Shaping a nanobody against cytochrome b-c1 complex subunit 6

A helical surface that mixes nonpolar and charged side chains poses a chemical problem: a binder has to cover the greasy parts without burying charges that have no partner. The target here, cytochrome b-c1 complex subunit 6 from Tylenchoidea, presented such a surface to a nanobody. All structures and effects on binding were a prediction model's presumably reasonable estimates, and none was measured.

Target sequence, possibly a single domain: MSEKKYEEGVDPITFFREQCALEKKAINLKEILETCNERVRANPDSGESCHMEMTDYVHFLDHCAMPKAFKHLK

Starting nanobody: EVQLVESGGGLVQPGRSLTLSCAASGSGFSVFIYGWYRQAPGKQRELVAAIIESEGTYADSVKGRFTISRDNAKNSIYLQMNSLRPEDTALYYCARYGAYLSEPPYWGQGTQVTVSS

This is the structural model for those sequences.
Amino acid sequence: MSEKKYEEGVDPITFFREQCALEKKAINLKEILETCNERVRANPDSGESCHMEMTDYVHFLDHCAMPKAFKHLK
Amino acid sequence: EVQLVESGGGLVQPGRSLTLSCAASGSGFSVFIYGWYRQAPGKQRELVAAIIESEGTYADSVKGRFTISRDNAKNSIYLQMNSLRPEDTALYYCARYGAYLSEPPYWGQGTQVTVSS
Repeated sequence: MSEKKYEEGVDPITFFREQCALEKKAINLKEILETCNERVRANPDSGESCHMEMTDYVHFLDHCAMPKAFKHLK
Repeated sequence: EVQLVESGGGLVQPGRSLTLSCAASGSGFSVFIYGWYRQAPGKQRELVAAIIESEGTYADSVKGRFTISRDNAKNSIYLQMNSLRPEDTALYYCARYGAYLSEPPYWGQGTQVTVSS
């Protein structure tokens, strides 16, 4: 289990959000969100929004990143 | 679009309390992380506390003294600071993280907290 090491001076929440984004579940959620964004862009008058897809993606990233970020702040 | 306005800073004596507020523009939707950071002169900005949904998490240096909370009806985030010490002196920033990694965090302008006799 090898992770990129957190370095002092880097914003820990940003760093761990980037690491969590590499996980398979995050990749899948981002793909779902991007597909929704493409659909809305192609049909902007539909009234559809990608709020739910965005929420799922952000929710995963942040619940993954938060405990990791604060673990390094000891 | 996204605006964060901090308030509540001031000059207080050691051992006293202070409450910081961060008013966020936008909906009452609370999916994003909000955080409090601080930067003392000559030091790097450091994460102090963050909240996701209703759960707050703290740096060890402030555990038991500081409490982060949110009021989704007012789109506001709070930092209750108790038992203040001179080393808590810093410019305190509220931050909100974006939906995409390419979007940098949104920062307020900061509110100064000075703990001195």

Numbering ran sequentially along each chain, not by an antibody scheme. Mutated residues always belonged to the binder, and the residues they touched to the target. Each design was built from and compared with the best so far, called the working design.

The first design changed Ile52 to Ala and Tyr100 to Phe. Ile52, in CDR2, lay against Asp62, His63 and Met66, while Tyr100, in CDR3, touched Leu33 and hydrogen-bonded to Asn37. The pair was predicted to be neutral and was not kept. Alanine only grazed His63 and Met66, and phenylalanine retained Leu33 without the hydrogen bond, suggesting that the deleted atoms contributed little.

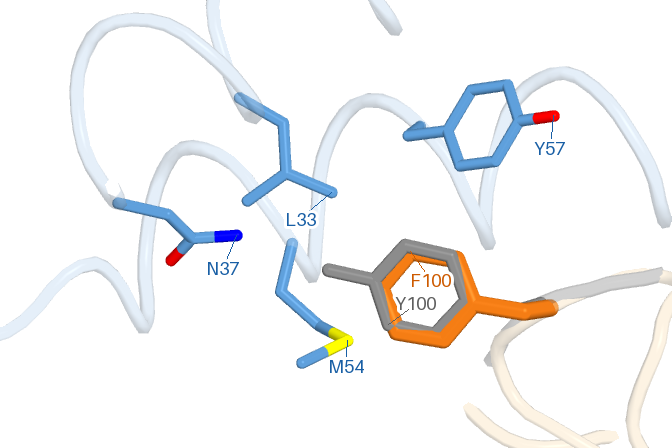
Tyr100 to Phe, with the old side chain gray, the new one orange, and target Leu33, Asn37, Met54 and Tyr57 blue. Each close-up shows one of several predicted models, with close polar atoms joined by dashes; the text goes by what most predictions agree on, which may be fewer bonds.

Next came Ala50 to Leu and Ile52 to Val, both in CDR2, where Ala50 rested on Met66 and Phe70. Predicted binding was reduced, so the starting design stayed. No reliable pose emerged, leaving no contacts to explain the result.

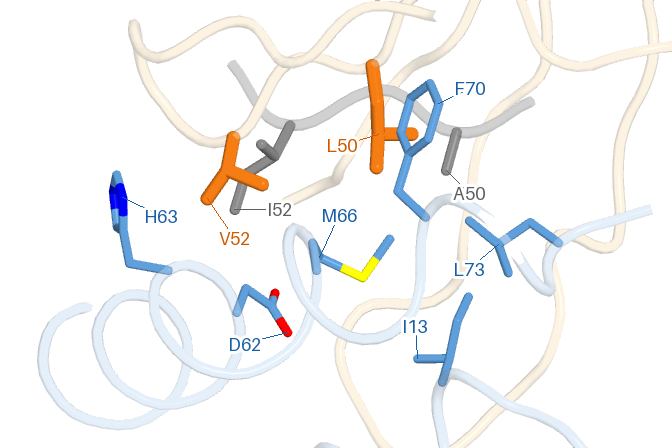
Ala50 to Leu and Ile52 to Val near target Asp62, His63, Met66 and Phe70.

Val31 to Lys, in CDR1, was paired with Thr57 to Tyr, in CDR2. The valine had touched Val58 and the threonine Phe70. This variant ranked higher and became the working design. Lysine merely brushed Thr55, whereas the new tyrosine spread over Met66, Pro67 and Phe70. Broader coverage of that nonpolar patch was a plausible reason, although neither mutation was tested alone.

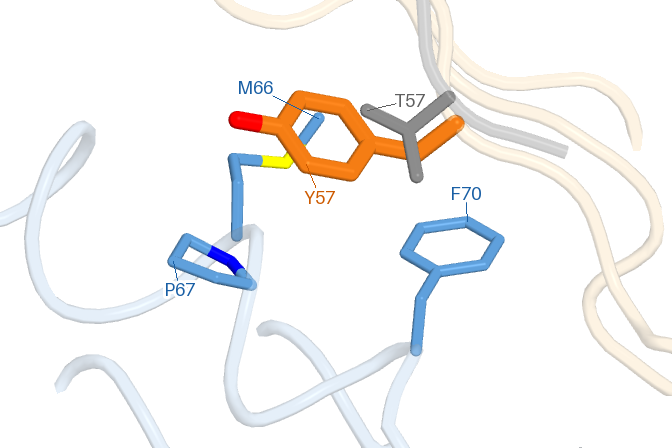
Thr57 to Tyr beside target Met66, Pro67 and Phe70.

Another design combined Ile33 to Ala, in CDR1, with Tyr100 to Phe. Ile33 contacted Ile13, Asp62 and Met66, and Tyr100 now lay on Met54. Predicted binding was essentially unchanged, and the working design stood. Phenylalanine kept Met54, while alanine scarcely reached Asp62 and Met66, so bulk at position 33 seemed dispensable.

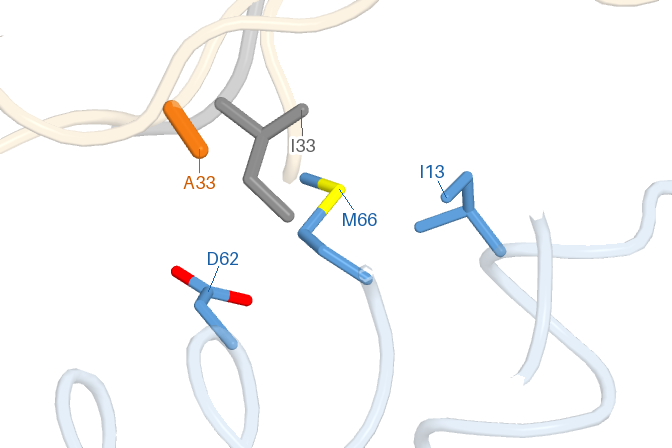
Ile33 to Ala with target Ile13, Asp62 and Met66.

In CDR3, Tyr97 to Trp accompanied Leu101 to Pro. Tyr97 had hydrogen-bonded to Asp11 and touched Ile13 and Arg17, and Leu101 had met Arg17 and Leu61. Predicted affinity increased, and both mutations were carried forward. Tryptophan gave up the hydrogen bond but added Thr14, while proline added Glu18 and the target's Tyr57. The binder's Ala99 also gained a backbone hydrogen bond to Arg17. Proline restricts the backbone and may have steadied a loop shape that suited this surface.

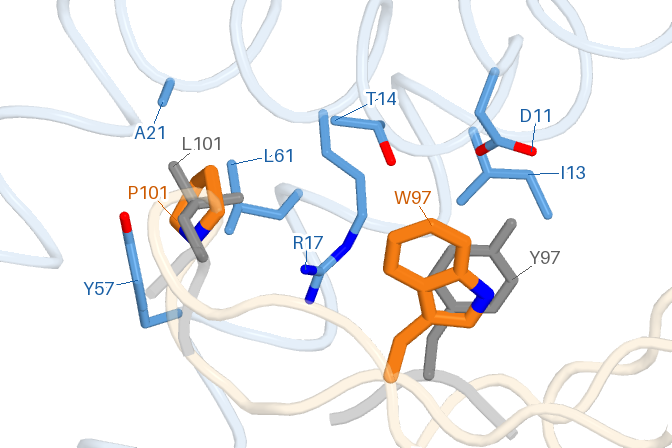
Tyr97 to Trp and Leu101 to Pro among target Asp11, Thr14, Arg17, Tyr57 and Leu61.

Ile33 to Ser and Ile52 to Val then altered two residues that both leaned on Asp62 and Met66. The pair was predicted to be beneficial and was adopted. Serine hydrogen-bonded to Asp62, and valine preserved the contacts with Asp62, His63 and Met66. A small side chain probably suited the neighboring carboxylate better than a bulky hydrocarbon, though valine's share could not be separated.

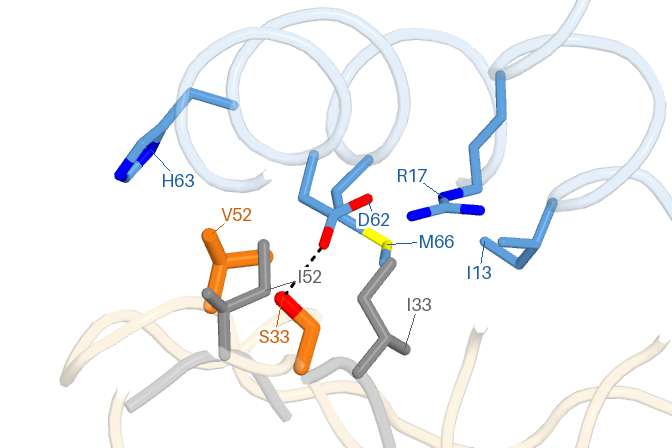
Ile33 to Ser and Ile52 to Val near target Asp62, His63 and Met66.

The following design carried Ser33 to Val and Ala50 to Trp, replacing the hydrogen-bond partner of Asp62 and the methyl group on Met66 and Phe70. It ranked far lower and was dropped. Valine touched Asp62 and Met66 without a hydrogen bond. Tryptophan reached additional residues, Ile13, Ala69 and Leu73, but the binder's Leu47 lost Phe70 and its Val52 lost Asp62. The large ring may have pushed its neighbors off the target.

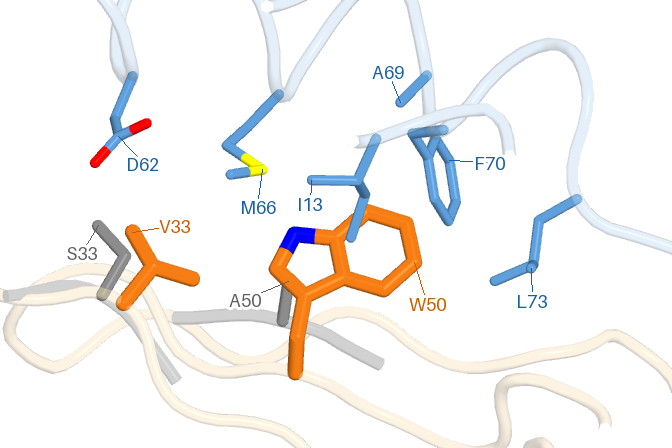
Ser33 to Val and Ala50 to Trp with target Ile13, Asp62, Met66, Phe70 and Leu73.

Ala50 to Leu returned alongside Ala59 to Leu, at a CDR2 position that touched Leu73. Predicted affinity decreased sharply, and neither was kept. Leu50 held Met66 but not Phe70, Leu59 met Lys74 instead of Leu73, and the binder's Lys31 and Tyr37 lost contacts too. The added bulk apparently disturbed how the whole nanobody sat.

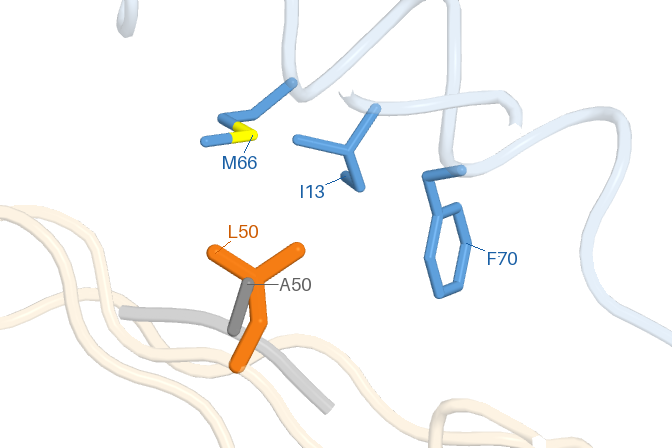
Ala50 to Leu beside target Ile13, Met66 and Phe70.

Ser33 to Ala was tried with Trp97 to Tyr. Serine was bonded to Asp62, and tryptophan by now lay on Ile13, Arg17 and Met66. The design ranked about level and was not adopted. Tyrosine kept the same partners, and alanine still touched Asp62, hinting that smallness at position 33 mattered more than the hydrogen bond.

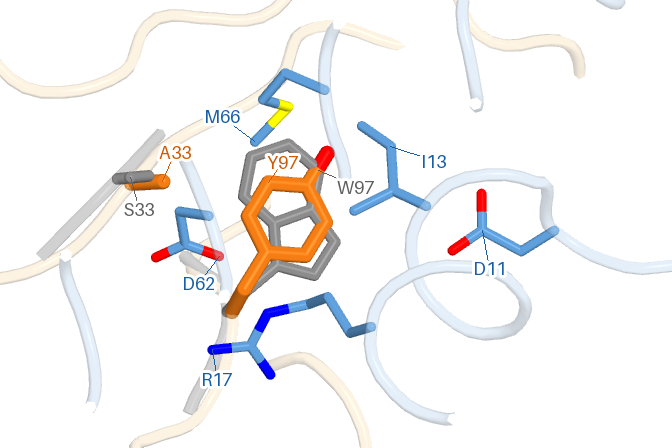
Ser33 to Ala and Trp97 to Tyr near target Ile13, Arg17, Asp62 and Met66.

The next pair was Tyr57 to Ile and Pro101 to Ile. The binder's tyrosine covered Met66, Pro67 and Phe70, and its proline touched Arg17, Glu18, Leu61 and target Tyr57. These mutations were expected to reduce affinity and were set aside. Ile57 kept the same partners, while Ile101 exchanged target Tyr57 for Ala21. Losing either the flat aromatic face or proline's rigidity could have been responsible.

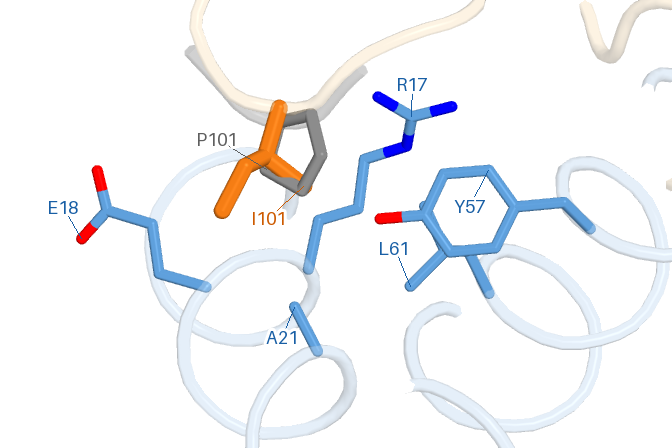
Pro101 to Ile among target Arg17, Glu18, Ala21, Tyr57 and Leu61.

Lys31 to Val was combined with Trp97 to Gln. The lysine had come to touch Met54 and Thr55 and to hydrogen-bond to His51, while tryptophan remained on Ile13, Arg17 and Met66. Predicted binding was improved, giving a new working design. Valine lay on Met54 and Val58 and retained a backbone hydrogen bond to His59. Glutamine kept Ile13 and Arg17, and the binder's Ala99 regained a backbone bond to Arg17 that had lapsed. A nonpolar match at position 31 or better seating of CDR3 may have helped.

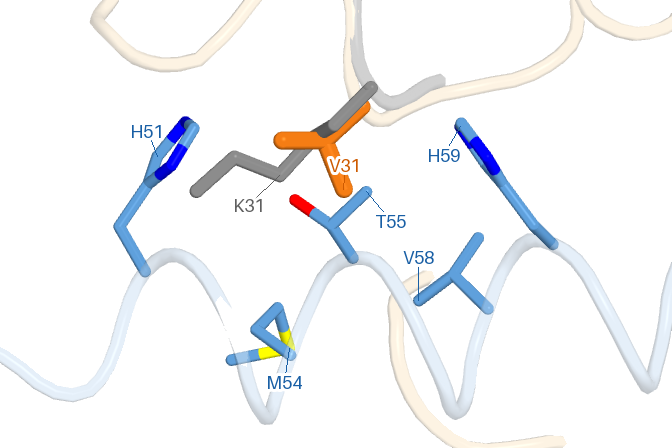
Lys31 to Val with target His51, Met54, Thr55, Val58 and His59.

Ser33 to Val was then paired with Tyr100 to Glu. Serine still bonded to Asp62, while Tyr100 lay along Lys30, Leu33 and target Tyr57 and hydrogen-bonded to Glu34. The combination was predicted to be strongly deleterious and was discarded. Glutamate formed a salt bridge with Lys30 and a backbone bond to Arg17, but the ring's packing vanished, and valine again set hydrocarbon against Asp62. The new polar contacts presumably could not offset these changes.

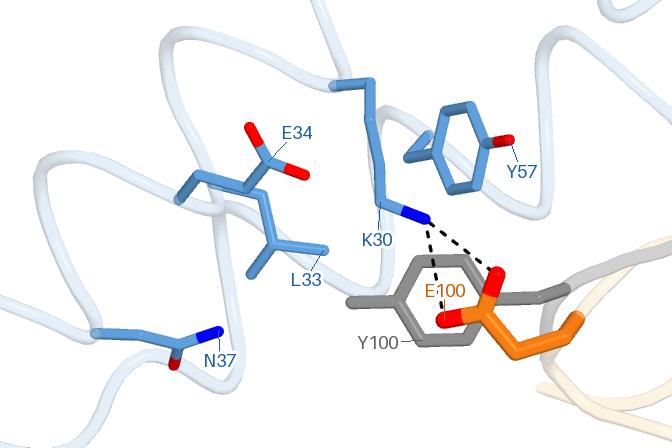
Tyr100 to Glu near target Lys30, Leu33, Glu34 and Tyr57.

Within CDR3, Gln97 to Tyr came with Ala99 to Val. Glutamine touched Ile13 and Arg17, and alanine touched Met54 while its backbone bonded to Arg17. Predicted affinity hardly moved, so the working design remained. Tyrosine added Met66 and valine added Val58, but backbone bonds to Arg17 and, farther away, Lys74 were lost. Gains and losses may have canceled.

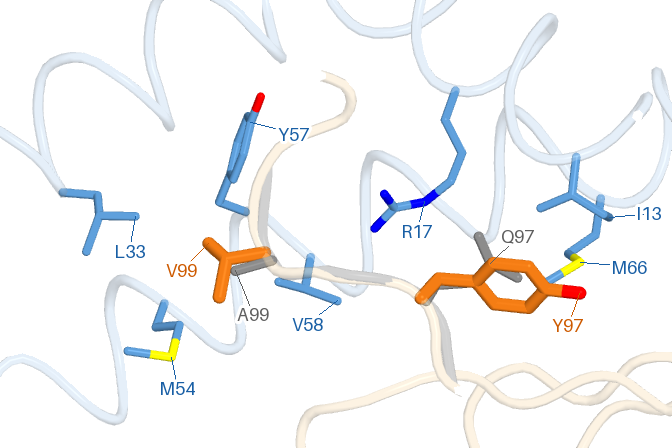
Gln97 to Tyr and Ala99 to Val with target Ile13, Arg17, Met54, Val58 and Met66.

In CDR2, Ala50 to Arg was joined by Tyr58 to Asn. Alanine sat on Met66 and Phe70, whereas Tyr58 only skimmed Phe70. This design ranked much lower and was not kept. Asparagine stayed equally peripheral, while arginine pressed against Ile13, Met66 and Phe70. A long, charged side chain in that nonpolar patch was the likelier cause.

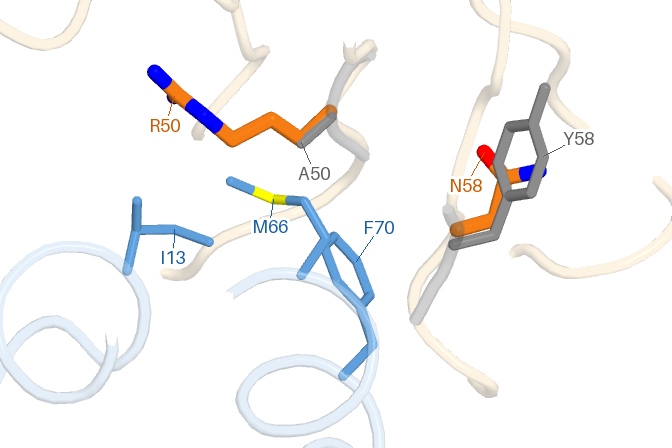
Ala50 to Arg and Tyr58 to Asn beside target Ile13, Met66 and Phe70.

Ser33 to Arg and Tyr57 to Leu replaced the hydroxyl facing Asp62 and the ring over Met66, Pro67 and Phe70. Predicted binding was greatly reduced, and the pair was dropped. Leucine kept the ring's partners. Arginine hydrogen-bonded to His59 and touched Asp62 without forming a salt bridge, while the binder's Val31 and Glu53 lost hydrogen bonds to His59 and His63, respectively. Crowding probably outweighed any charge attraction.

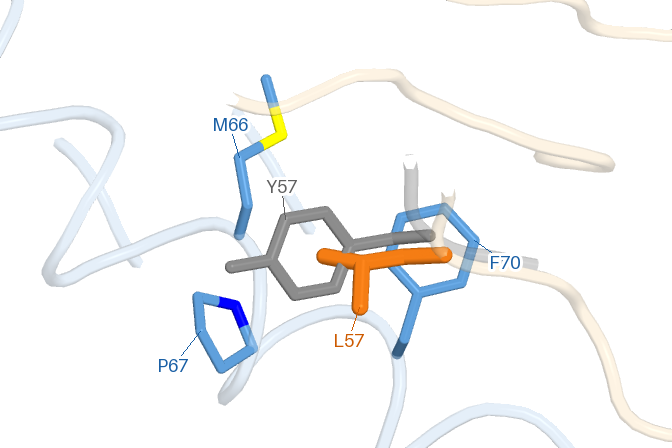
Tyr57 to Leu near target Met66, Pro67 and Phe70.

Val31 to Met was tested with Gln97 to Val. The original valine lay on Met54 and Val58, and the glutamine on Ile13 and Arg17. Together they were predicted to be neutral and were not carried forward. Methionine extended to His51 and Thr55, and Val97 kept glutamine's partners, but the binder's Ala59 and Asp60 released Leu73 and Lys74. Extra reach at one edge seemed to be balanced by losses at the other.

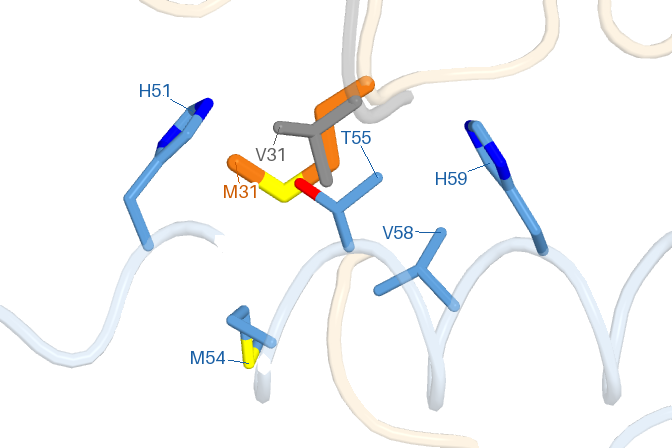
Val31 to Met among target His51, Met54, Thr55, Val58 and His59.

The best design overall was the one formed by Lys31 to Val and Trp97 to Gln, and it ranked far higher than the start. With position 31 restored, its net mutations were Ile33 to Ser, Ile52 to Val, Thr57 to Tyr, Tyr97 to Gln and Leu101 to Pro. Its interface was predicted with confidence.

Final nanobody: EVQLVESGGGLVQPGRSLTLSCAASGSGFSVFSYGWYRQAPGKQRELVAAIVESEGYYADSVKGRFTISRDNAKNSIYLQMNSLRPEDTALYYCARQGAYPSEPPYWGQGTQVTVSS

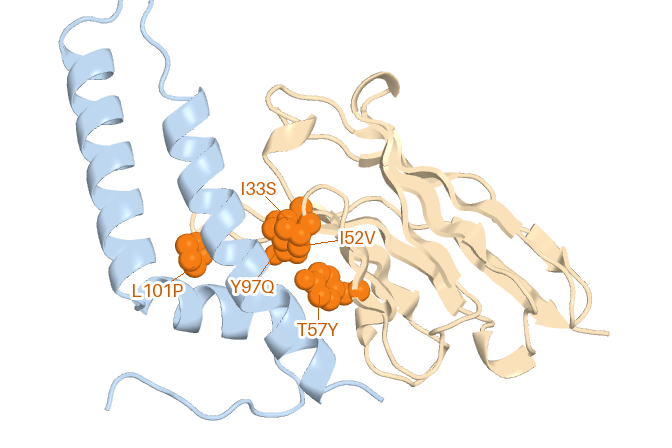
The whole final complex, with the target pale blue, the binder pale orange, and side chains that differ from the start as orange spheres.

The predictions favored a binder that covered the target's nonpolar patch around Met66 and Phe70 with a tiny Ala50, a compact Val52 and an aromatic ring at position 57. Opposite target Asp62, they favored a small residue at position 33, serine or alanine. In CDR3 they favored an aromatic residue at 100, proline at 101, and backbone hydrogen bonds from Gly98 and Ala99 to target Arg17. The binder's framework residues Tyr37, Leu47, Asp60 and Ser61 also contacted the target but were never varied. Positions 31 and 97 were more permissive, with valine and glutamine in the best design.

Because mutations came in pairs, the warnings remained inferences. The clearest was to avoid enlarging Ala50, since every design that did so ranked lower. Designs with valine or arginine at 33, an aliphatic replacement for the ring at 57, or glutamate at 100 also fared poorly. Across this surface, a side chain that reached more target residues was not expected to enhance affinity if it unseated its neighbors.